The target is a PqqD family protein, or possibly one domain of it, from a Myxococcales bacterium. The site spans strands, loops and adjoining helices, mixing nonpolar surface with charged side chains.

Target sequence: MSQINLPQRSQMASFERFDGEMIVVKSDEAVMRVLNPVGAFIFERLDGRMNLNDLVQAITETFAVSPEVATADLERFIEDLSRRGLLAADRV

Starting nanobody: EVQLVESGGGLVQAGGFLRLSCELRGSTSSTNGVAWFRQAPGKEREFVAGMSVNPFYAEFVKGRFTISRDNAKSTVYLQMSSLKPEDTAIYFCARSDSLIFDVGPESFDYWGRGTQVTVSS

Folding the sequences together gives this model.
């Protein structure tokens, strides 16, 4: 899957960094979710202005993973966020 | 291959304590999400505690349980104290390869077979 521009975080999601991780709560739900350090790094950068290649490069430079692993993890993560309503659906 | 092996369950009186262990065999990362779930007879499996780096707990725990991990031993612990009869359940260790996890069992890719905890009054 090739996505040049990545989606933006939902404006209904509140988040807070906690010691390398992130707690995310969507205001219309009482469900708390935990992002590990890589997930937190990605989520903070989903501001509607990042493209896939730039974010993959940032991941590989920060976490010592291959571009192939970073791409797969990022794409899976985007799908996971979408299923949980944590991405803006109409801001593209 | 990934395998999770729980131990430490047993029979204990109310107010007592137990420490559950979960050995993470196979390829593992210190940033993988790990969790304890429990399932009482006739009930759905429910989240107890989880961590990747920092622990978090279900509200019913209320400071009675502590999750921790020892990466050198590839082991996850659940220290249980102030046990109540309603804590009686099979306790399962779980691991996620995802970058995000929540209280749902669908967030977890690997499961142990469980260890029985029985709390008598």
């Amino acid at each position: 899957m090739s996505q040049i521009n990545l989606p933006q975080r939902s404006q209904m999601a509140s988040f807070e960094r906690f010691d390398g991780e992130m707690i995310v709560v969507k205001s219309d739900e009482a469900v708390m979710r935990v992002l590990n350090p890589v997930g937190a790094f990605i989520f903070e950068r989903l501001d509607g202005r990042m493209n896939l290649n730039d974010l993959v490069q940032a991941i590989t430079e920060t976490f010592a993973v291959s571009p192939e692993v970073a791409t797969a993890d990022l794409e899976r993560f985007i799908e996971d966020l979408s299923r949980r309503g944590l991405l803006a659906a109409d801001r593209v | 291959e990934v395998q999770l092996v729980e131990s430490g369950g047993g029979l204990v009186q109310a107010g007592g304590f137990l420490r559950l262990s979960c050995e993470l065999r196979g390829s593992t990362s210190s940033t993988n999400g790990v969790a304890w779930f429990r399932q009482a007879p006739g009930k759905e499996r429910e989240f107890v505690a989880g961590m990747s780096v920092n622990p978090f707990y279900a509200e019913f725990v209320k400071g009675r349980f502590t999750i921790s991990r020892d990466n050198a031993k590839s082991t996850v612990y659940l220290q249980m104290s102030s046990l109540k009869p309603e804590d009686t359940a099979i306790y399962f260790c779980a691991r996620s390869d995802s970058l995000i996890f929540d209280v749902g069992p669908e967030s977890f890719d690997y499961w142990g077979r469980g260890t029985q905890v029985t709390v008598s009054s």

Numbering is sequential along each chain, not by an antibody scheme. All structures and binding effects here come from computation, not experiment.

Initially, the binder's CDR2 loop meets target Phe18, Asp19 and Glu21. In CDR3, Leu99 and Phe101 pair their backbones with target Asn36 and Val34, while Leu99 and Ile100 rest against target Phe77. Each trial modifies the incumbent, the best design so far.

## Trial 1: Two tyrosines and a proline

Q: What does N54Y+F101Y+D102P do?

A: It is predicted to diminish binding greatly and is discarded. Binder Asn54 normally hydrogen-bonds to the backbone of target Phe18 and Asp19, binder Phe101 lies against target Val34, and binder Asp102 forms salt bridges with target Arg33 and Arg84. Proline removes that charge and constrains the backbone, but the variant cannot be placed reliably, so the cause remains open.

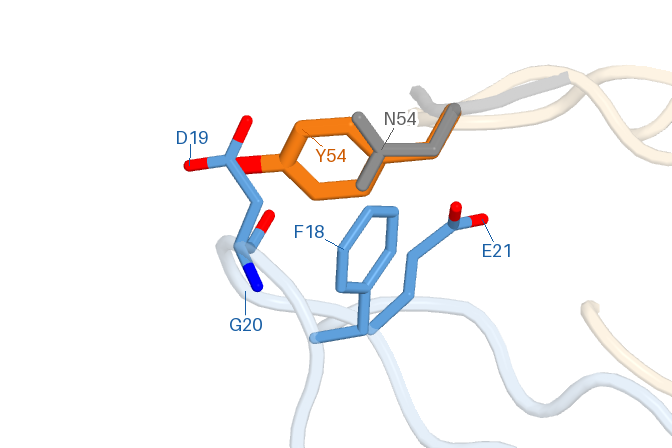
N54Y laid onto the earlier pose, with the old side chain gray, the new one orange and target Phe18, Asp19, Gly20 and Glu21 blue. These views use one predicted model apiece and draw its polar contacts as dashes; only those that persist from model to model count as bonds in the text.

## Trial 2: Two isoleucines and an aspartate

Q: How does S52I+V53I+S98D fare?

A: It brings a predicted loss, so the starting design stays. Binder Ser52 and Val53 engage target Glu21, and binder Ser98 hydrogen-bonds to target Asp80. The new pose is uncertain, but isoleucine's side chain cannot hydrogen-bond, and aspartate might repel Asp80.

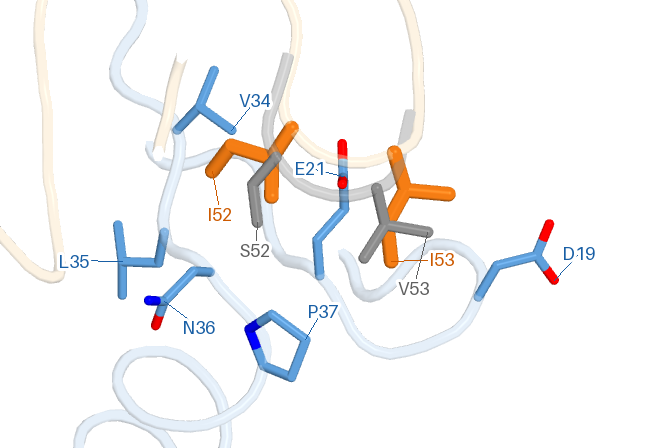
S52I and V53I near target Glu21, Asn36 and Pro37.

## Trial 3: The same positions again

Q: What about S52N+V53I+S98G?

A: This set is predicted to boost binding and becomes the incumbent. Binder Asn52 keeps the hydrogen bond to target Glu21 and adds packing against target Asn36. Binder Ile53, like valine, touches target Glu21 and Pro37, while binder Gly98 gives up the bond to target Asp80. Fuller packing or a more adaptable CDR3 backbone could contribute; no substitution can be credited alone.

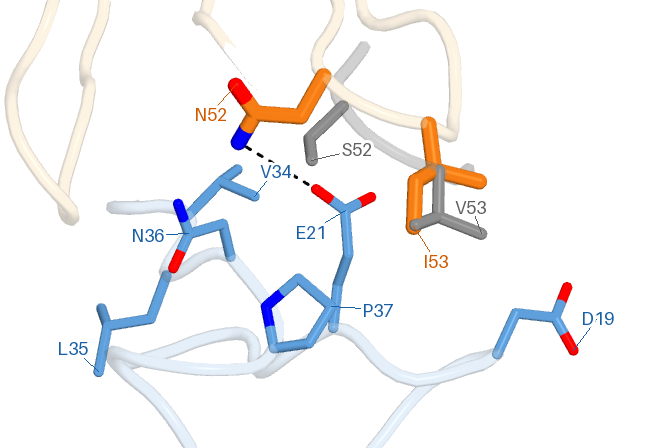
S52N and V53I near target Glu21, Asn36 and Pro37.

## Trial 4: A ring and two charges

Q: What follows from F56W+D102T+S107K?

A: It is predicted to be deleterious and is dropped. In CDR2, Trp56 keeps target Met32 and Val34 and also reaches Phe18, Ile23 and Glu21. However, binder Thr102 loses the salt bridges to target Arg33 and Arg84, and binder Lys107 loses serine's hydrogen bond to Arg84. These costs may outweigh both the larger ring's contacts and a new bridge from binder Glu106 to Arg33.

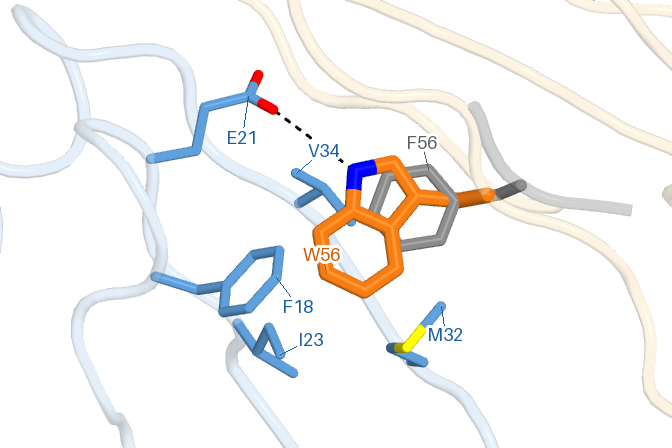
F56W among target Phe18, Glu21, Ile23, Met32 and Val34.

## Trial 5: Three hydroxyl side chains

Q: How does T31S+S96L+S107F compare?

A: A large predicted loss rules it out. Binder positions 31 and 96 lose only glancing contacts. Binder Phe107 leans on target Arg84 without serine's hydrogen bond, and binder Leu99 leaves target Asp73, although binder Ile100 gains target Leu81. The missing hydrogen bond may matter, but its share is unresolved.

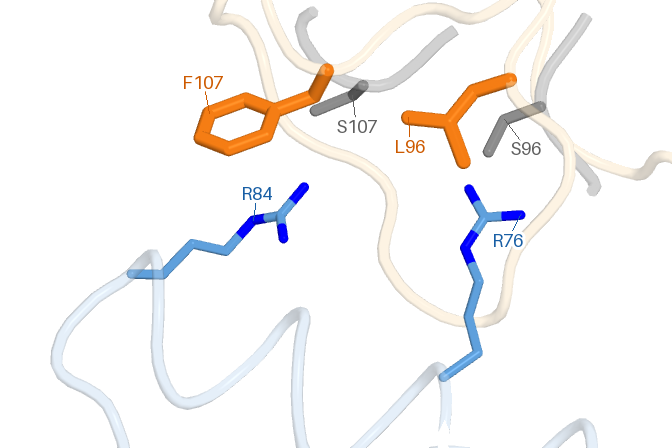
S96L and S107F with target Arg76 and Arg84.

## Trial 6: Glutamine at 96

Q: Does S96Q alone matter?

A: It is predicted to be harmful, so serine stays. In CDR3, Ser96 only grazes target Arg76, and glutamine finds no lasting partner. The contacts do not explain this result.

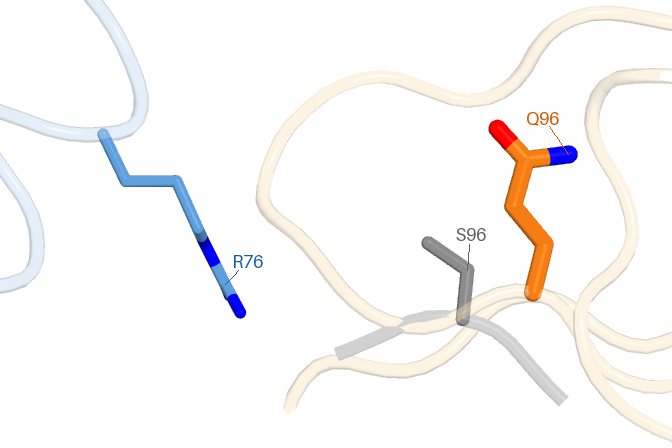
S96Q with target Arg76.

## Trial 7: An isomer at 99

Q: What happens with L99I?

A: It is predicted to diminish binding sharply, and leucine is retained. Binder Ile99 preserves the backbone bond to target Asn36 and packing against Asn36, Val38 and Phe77, but loses target Gly39 and Asp73. Both isomers are similarly hydrophobic, so shape is the likely explanation: branching closer to the backbone seems to fit less well between these helices.

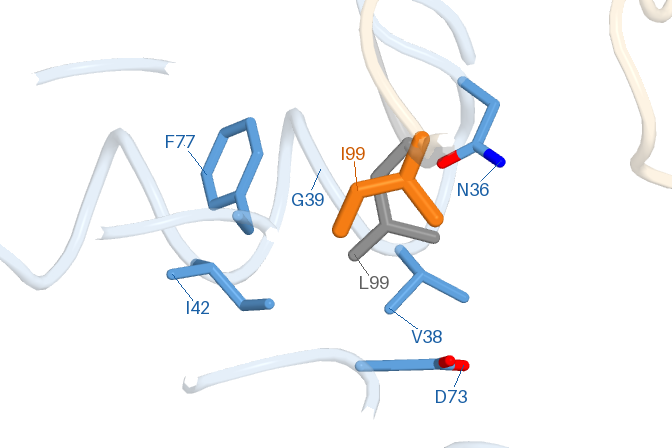
L99I among target Asn36, Val38, Gly39, Asp73 and Phe77.

## Trial 8: Alanine at 109

Q: What is the effect of D109A?

A: The result is a predicted loss, and the incumbent stands. Its CDR3 Asp109 forms a salt bridge with target Arg76, whereas alanine makes no stable contact. Packing also changes elsewhere, but this single substitution suggests that the charge pair is useful.

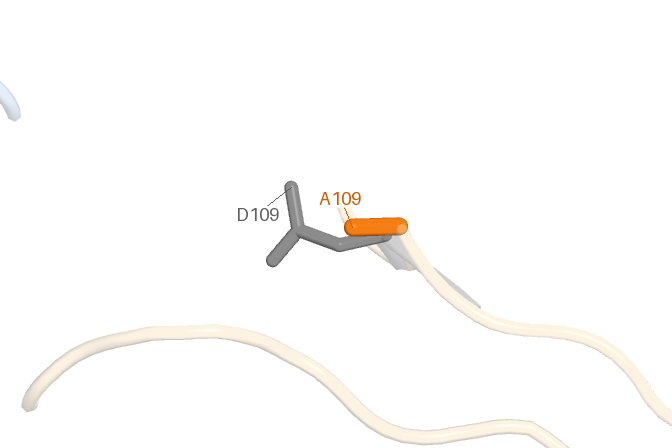
D109A, with the old binder laid onto the new pose and no target residue close enough to draw.

## Trial 9: Three CDR3 aspartates

Q: Where does D97Y+D102R+D109K lead?

A: It is predicted to be strongly deleterious and is rejected. Binder Asp97 merely brushes target Arg76, but binder Asp102 and Asp109 pair with the target's arginines. Reversing their charges plausibly turns attraction into repulsion, although no dependable pose shows this.

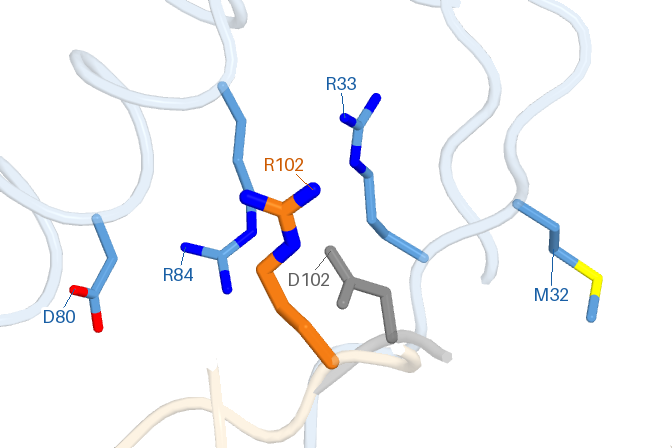
D102R laid onto the earlier pose, with target Met32, Arg33, Asp80 and Arg84.

## Trial 10: Methionine at 100

Q: What does I100M change?

A: It is predicted to be beneficial and is carried forward. Binder Met100 keeps contact with target Leu35, Phe77, Asp80 and Arg84, and in this model trades target Arg33 for Leu81. Its longer, unbranched side chain may settle more comfortably between strand and helix.

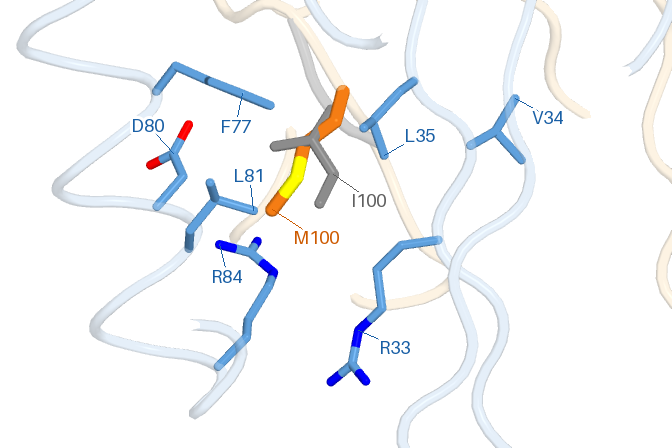
I100M among target Arg33, Leu35, Phe77, Leu81 and Arg84.

## Trial 11: Three polar replacements

Q: How does I53Y+G98D+L99Q perform?

A: Predicted to be very harmful, it is set aside. No trustworthy pose emerges. Tyrosine may crowd target Glu21 and Pro37, aspartate may repel target Asp80, and glutamine puts a polar amide where binder Leu99 meets target Val38 and Phe77.

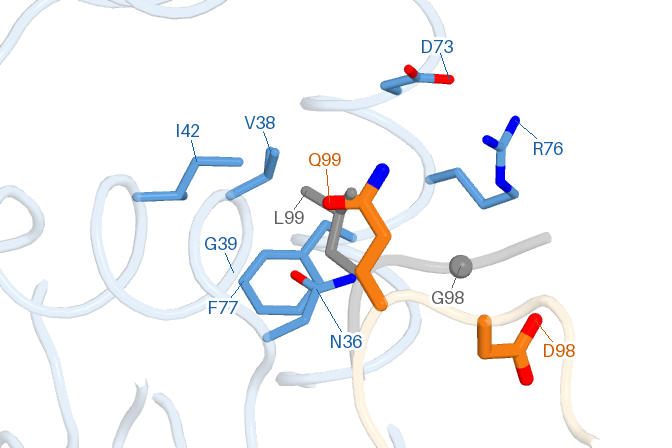
G98D and L99Q with target Asn36, Val38, Asp73, Arg76 and Phe77.

## Trial 12: Positions 56, 99 and 109

Q: What comes of F56L+L99D+D109G?

A: The predicted loss is large, and nothing is kept. Binder Leu56 still touches target Met32. Binder Asp99 retains the backbone bond to target Asn36 and adds another hydrogen bond there, but sits near the like charge of target Asp73. Binder Gly109 loses the bridge to target Arg76. Unfavorable electrostatics probably outweigh the added bond.

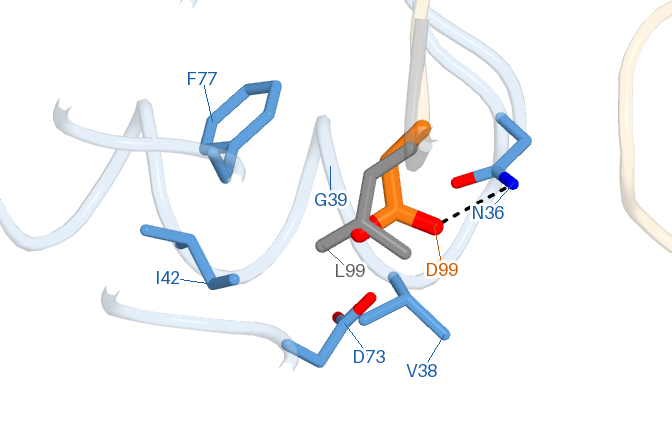
L99D among target Asn36, Val38, Asp73 and Phe77.

## Trial 13: Lysine and two branched chains

Q: And S96K+L99I+M100L?

A: This combination is predicted to diminish binding greatly, leaving the incumbent in place. Its pose is unresolved. L99I is already costly alone and might suffice, so neither lysine near target Arg76 nor leucine near target Phe77 can be judged separately.

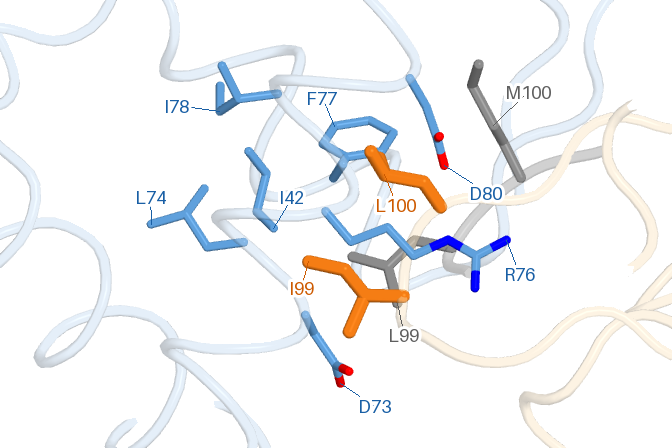
L99I and M100L laid onto the earlier pose, with target Ile42, Asp73, Phe77 and Asp80.

## Trial 14: Two leucines and a serine

Q: How does F56L+L99S+M100L turn out?

A: It is predicted to be highly deleterious and is not adopted. The pose shifts. Binder Ser99 keeps the backbone bond to target Asn36 but packs only against target Phe77. Binder Leu100 exchanges target Asp80 and Leu81 for Arg33, while binder Leu56 stays on target Met32. Serine probably leaves much of the space at 99 unfilled.

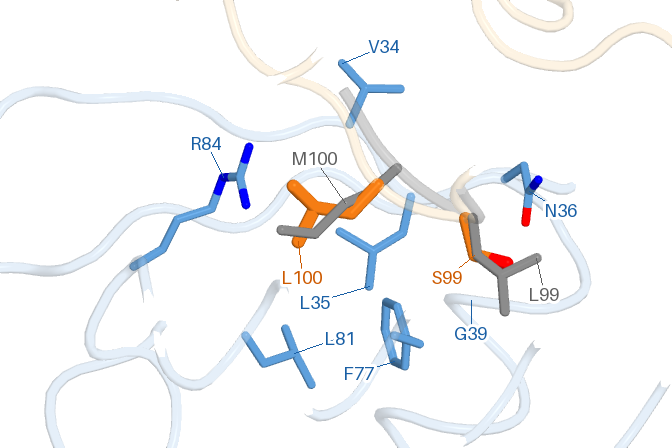
L99S and M100L with target Leu35, Asn36, Phe77 and Arg84.

## Trial 15: CDR1 and position 103

Q: What does S29R+T31N+V103S bring?

A: A predicted gain makes it the incumbent. Binder Arg29 forms a salt bridge with target Asp73, where serine has no regular partner. Binder Asn31 preserves a backbone hydrogen bond to target Asn36, position 103 still lacks steady contact, and binder Phe56 leaves target Met32. The new charge pair is the likeliest contributor, though it is not tested alone.

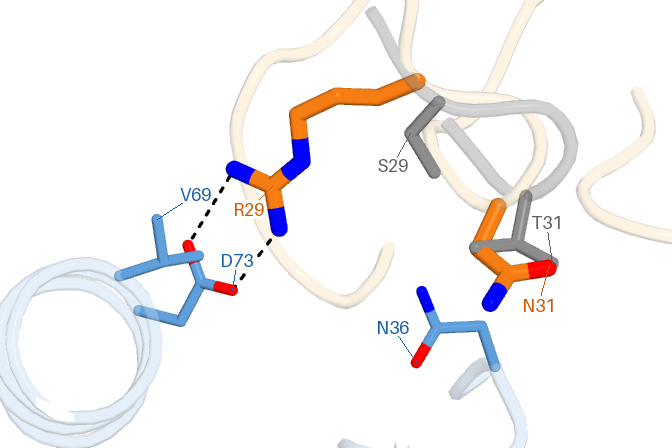
S29R and T31N with target Asn36, Val69 and Asp73.

## Trial 16: One substitution per loop

Q: What results from R29A+F56N+S107Y?

A: It is predicted to be harmful, so the incumbent holds. Binder Ala29 loses the bridge to target Asp73, and binder Asn56 touches target Met32 instead of Ile23 and Val34. Binder Tyr107 packs against target Arg84 but hydrogen-bonds to Arg33 instead. New contacts, including a backbone bond between binder Ser103 and target Met32, apparently fail to compensate.

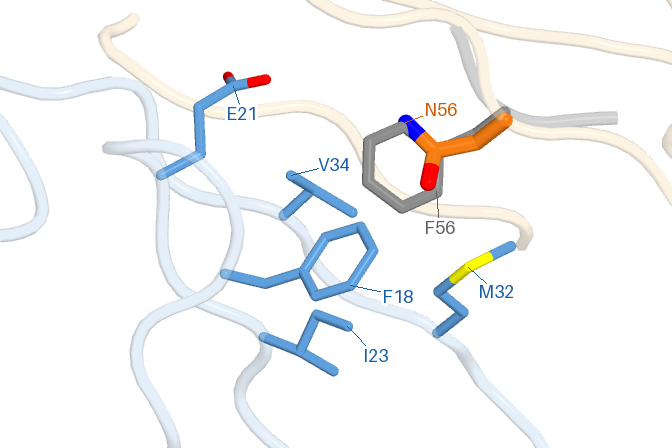
F56N among target Phe18, Ile23, Met32 and Val34.

## Trial 17: Three original residues

Q: What if I53V+G98S+M100I restores three starting residues?

A: It produces a large predicted loss and is discarded. Binder Ser98 regains its hydrogen bond to target Asp80, and binder Ile100 touches the same residues as Met100 does in this incumbent. Binder Val53 gains a backbone bond to target Glu21 but loses Pro37, while binder Asn52 loses target Asn36. Poorer packing may contribute, but the contacts hardly explain the size of the loss.

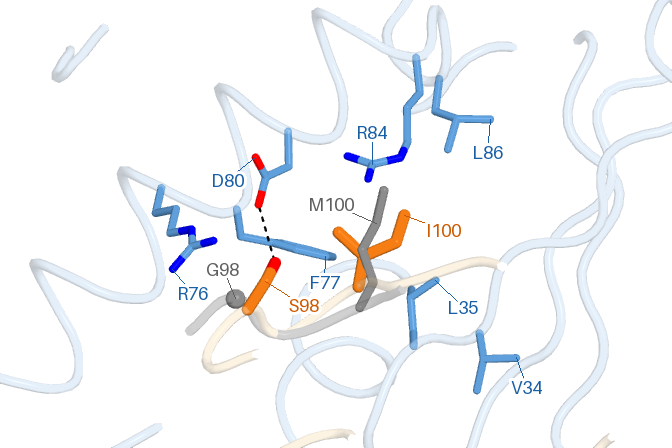
G98S and M100I with target Leu35, Arg76, Phe77, Asp80 and Arg84.

## What this target wants

The best design combines S29R+T31N+S52N+I100M+V53I+S98G+V103S, from trials 3, 10 and 15. Together these substitutions are predicted to boost binding greatly over the start, with a confidently modelled interface.

Final nanobody: EVQLVESGGGLVQAGGFLRLSCELRGSTRSNNGVAWFRQAPGKEREFVAGMNINPFYAEFVKGRFTISRDNAKSTVYLQMSSLKPEDTAIYFCARSDGLMFDSGPESFDYWGRGTQVTVSS

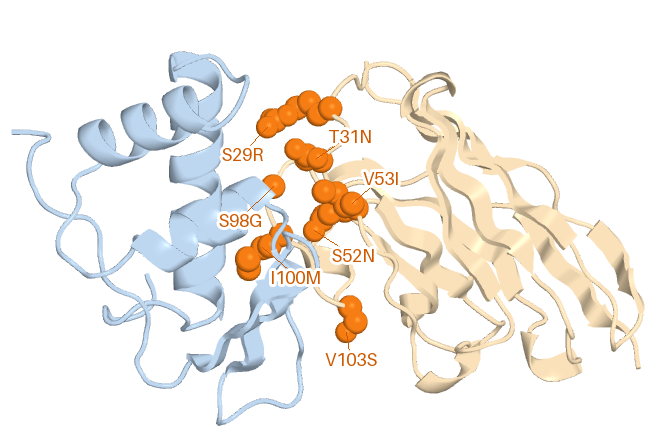
The final complex, with the target pale blue, the binder pale orange and side chains that differ from the start as orange spheres.

The predictions favor a CDR3 that pairs its backbone with target Val34 and Asn36 and sets two nonpolar side chains against target Phe77. Leucine at 99 and methionine at 100 are each preferred to isoleucine in single substitutions.

Around this core, they favor complementary charges: binder Arg29 opposite target Asp73, binder Asp102 opposite target Arg33 and Arg84, and binder Asp109 opposite target Arg76. Only the last is tested alone. Grouped substitutions also support hydrogen-bonding asparagines at binder positions 52 and 54 near target Glu21, nonpolar Ile53 and Phe56 in CDR2, and small Gly98 and Ser107 in CDR3.

The predictions argue against polar or beta-branched residues at binder position 99, larger residues at 96, aspartate at 98, and removing or reversing the acidic charges that face the target's arginines.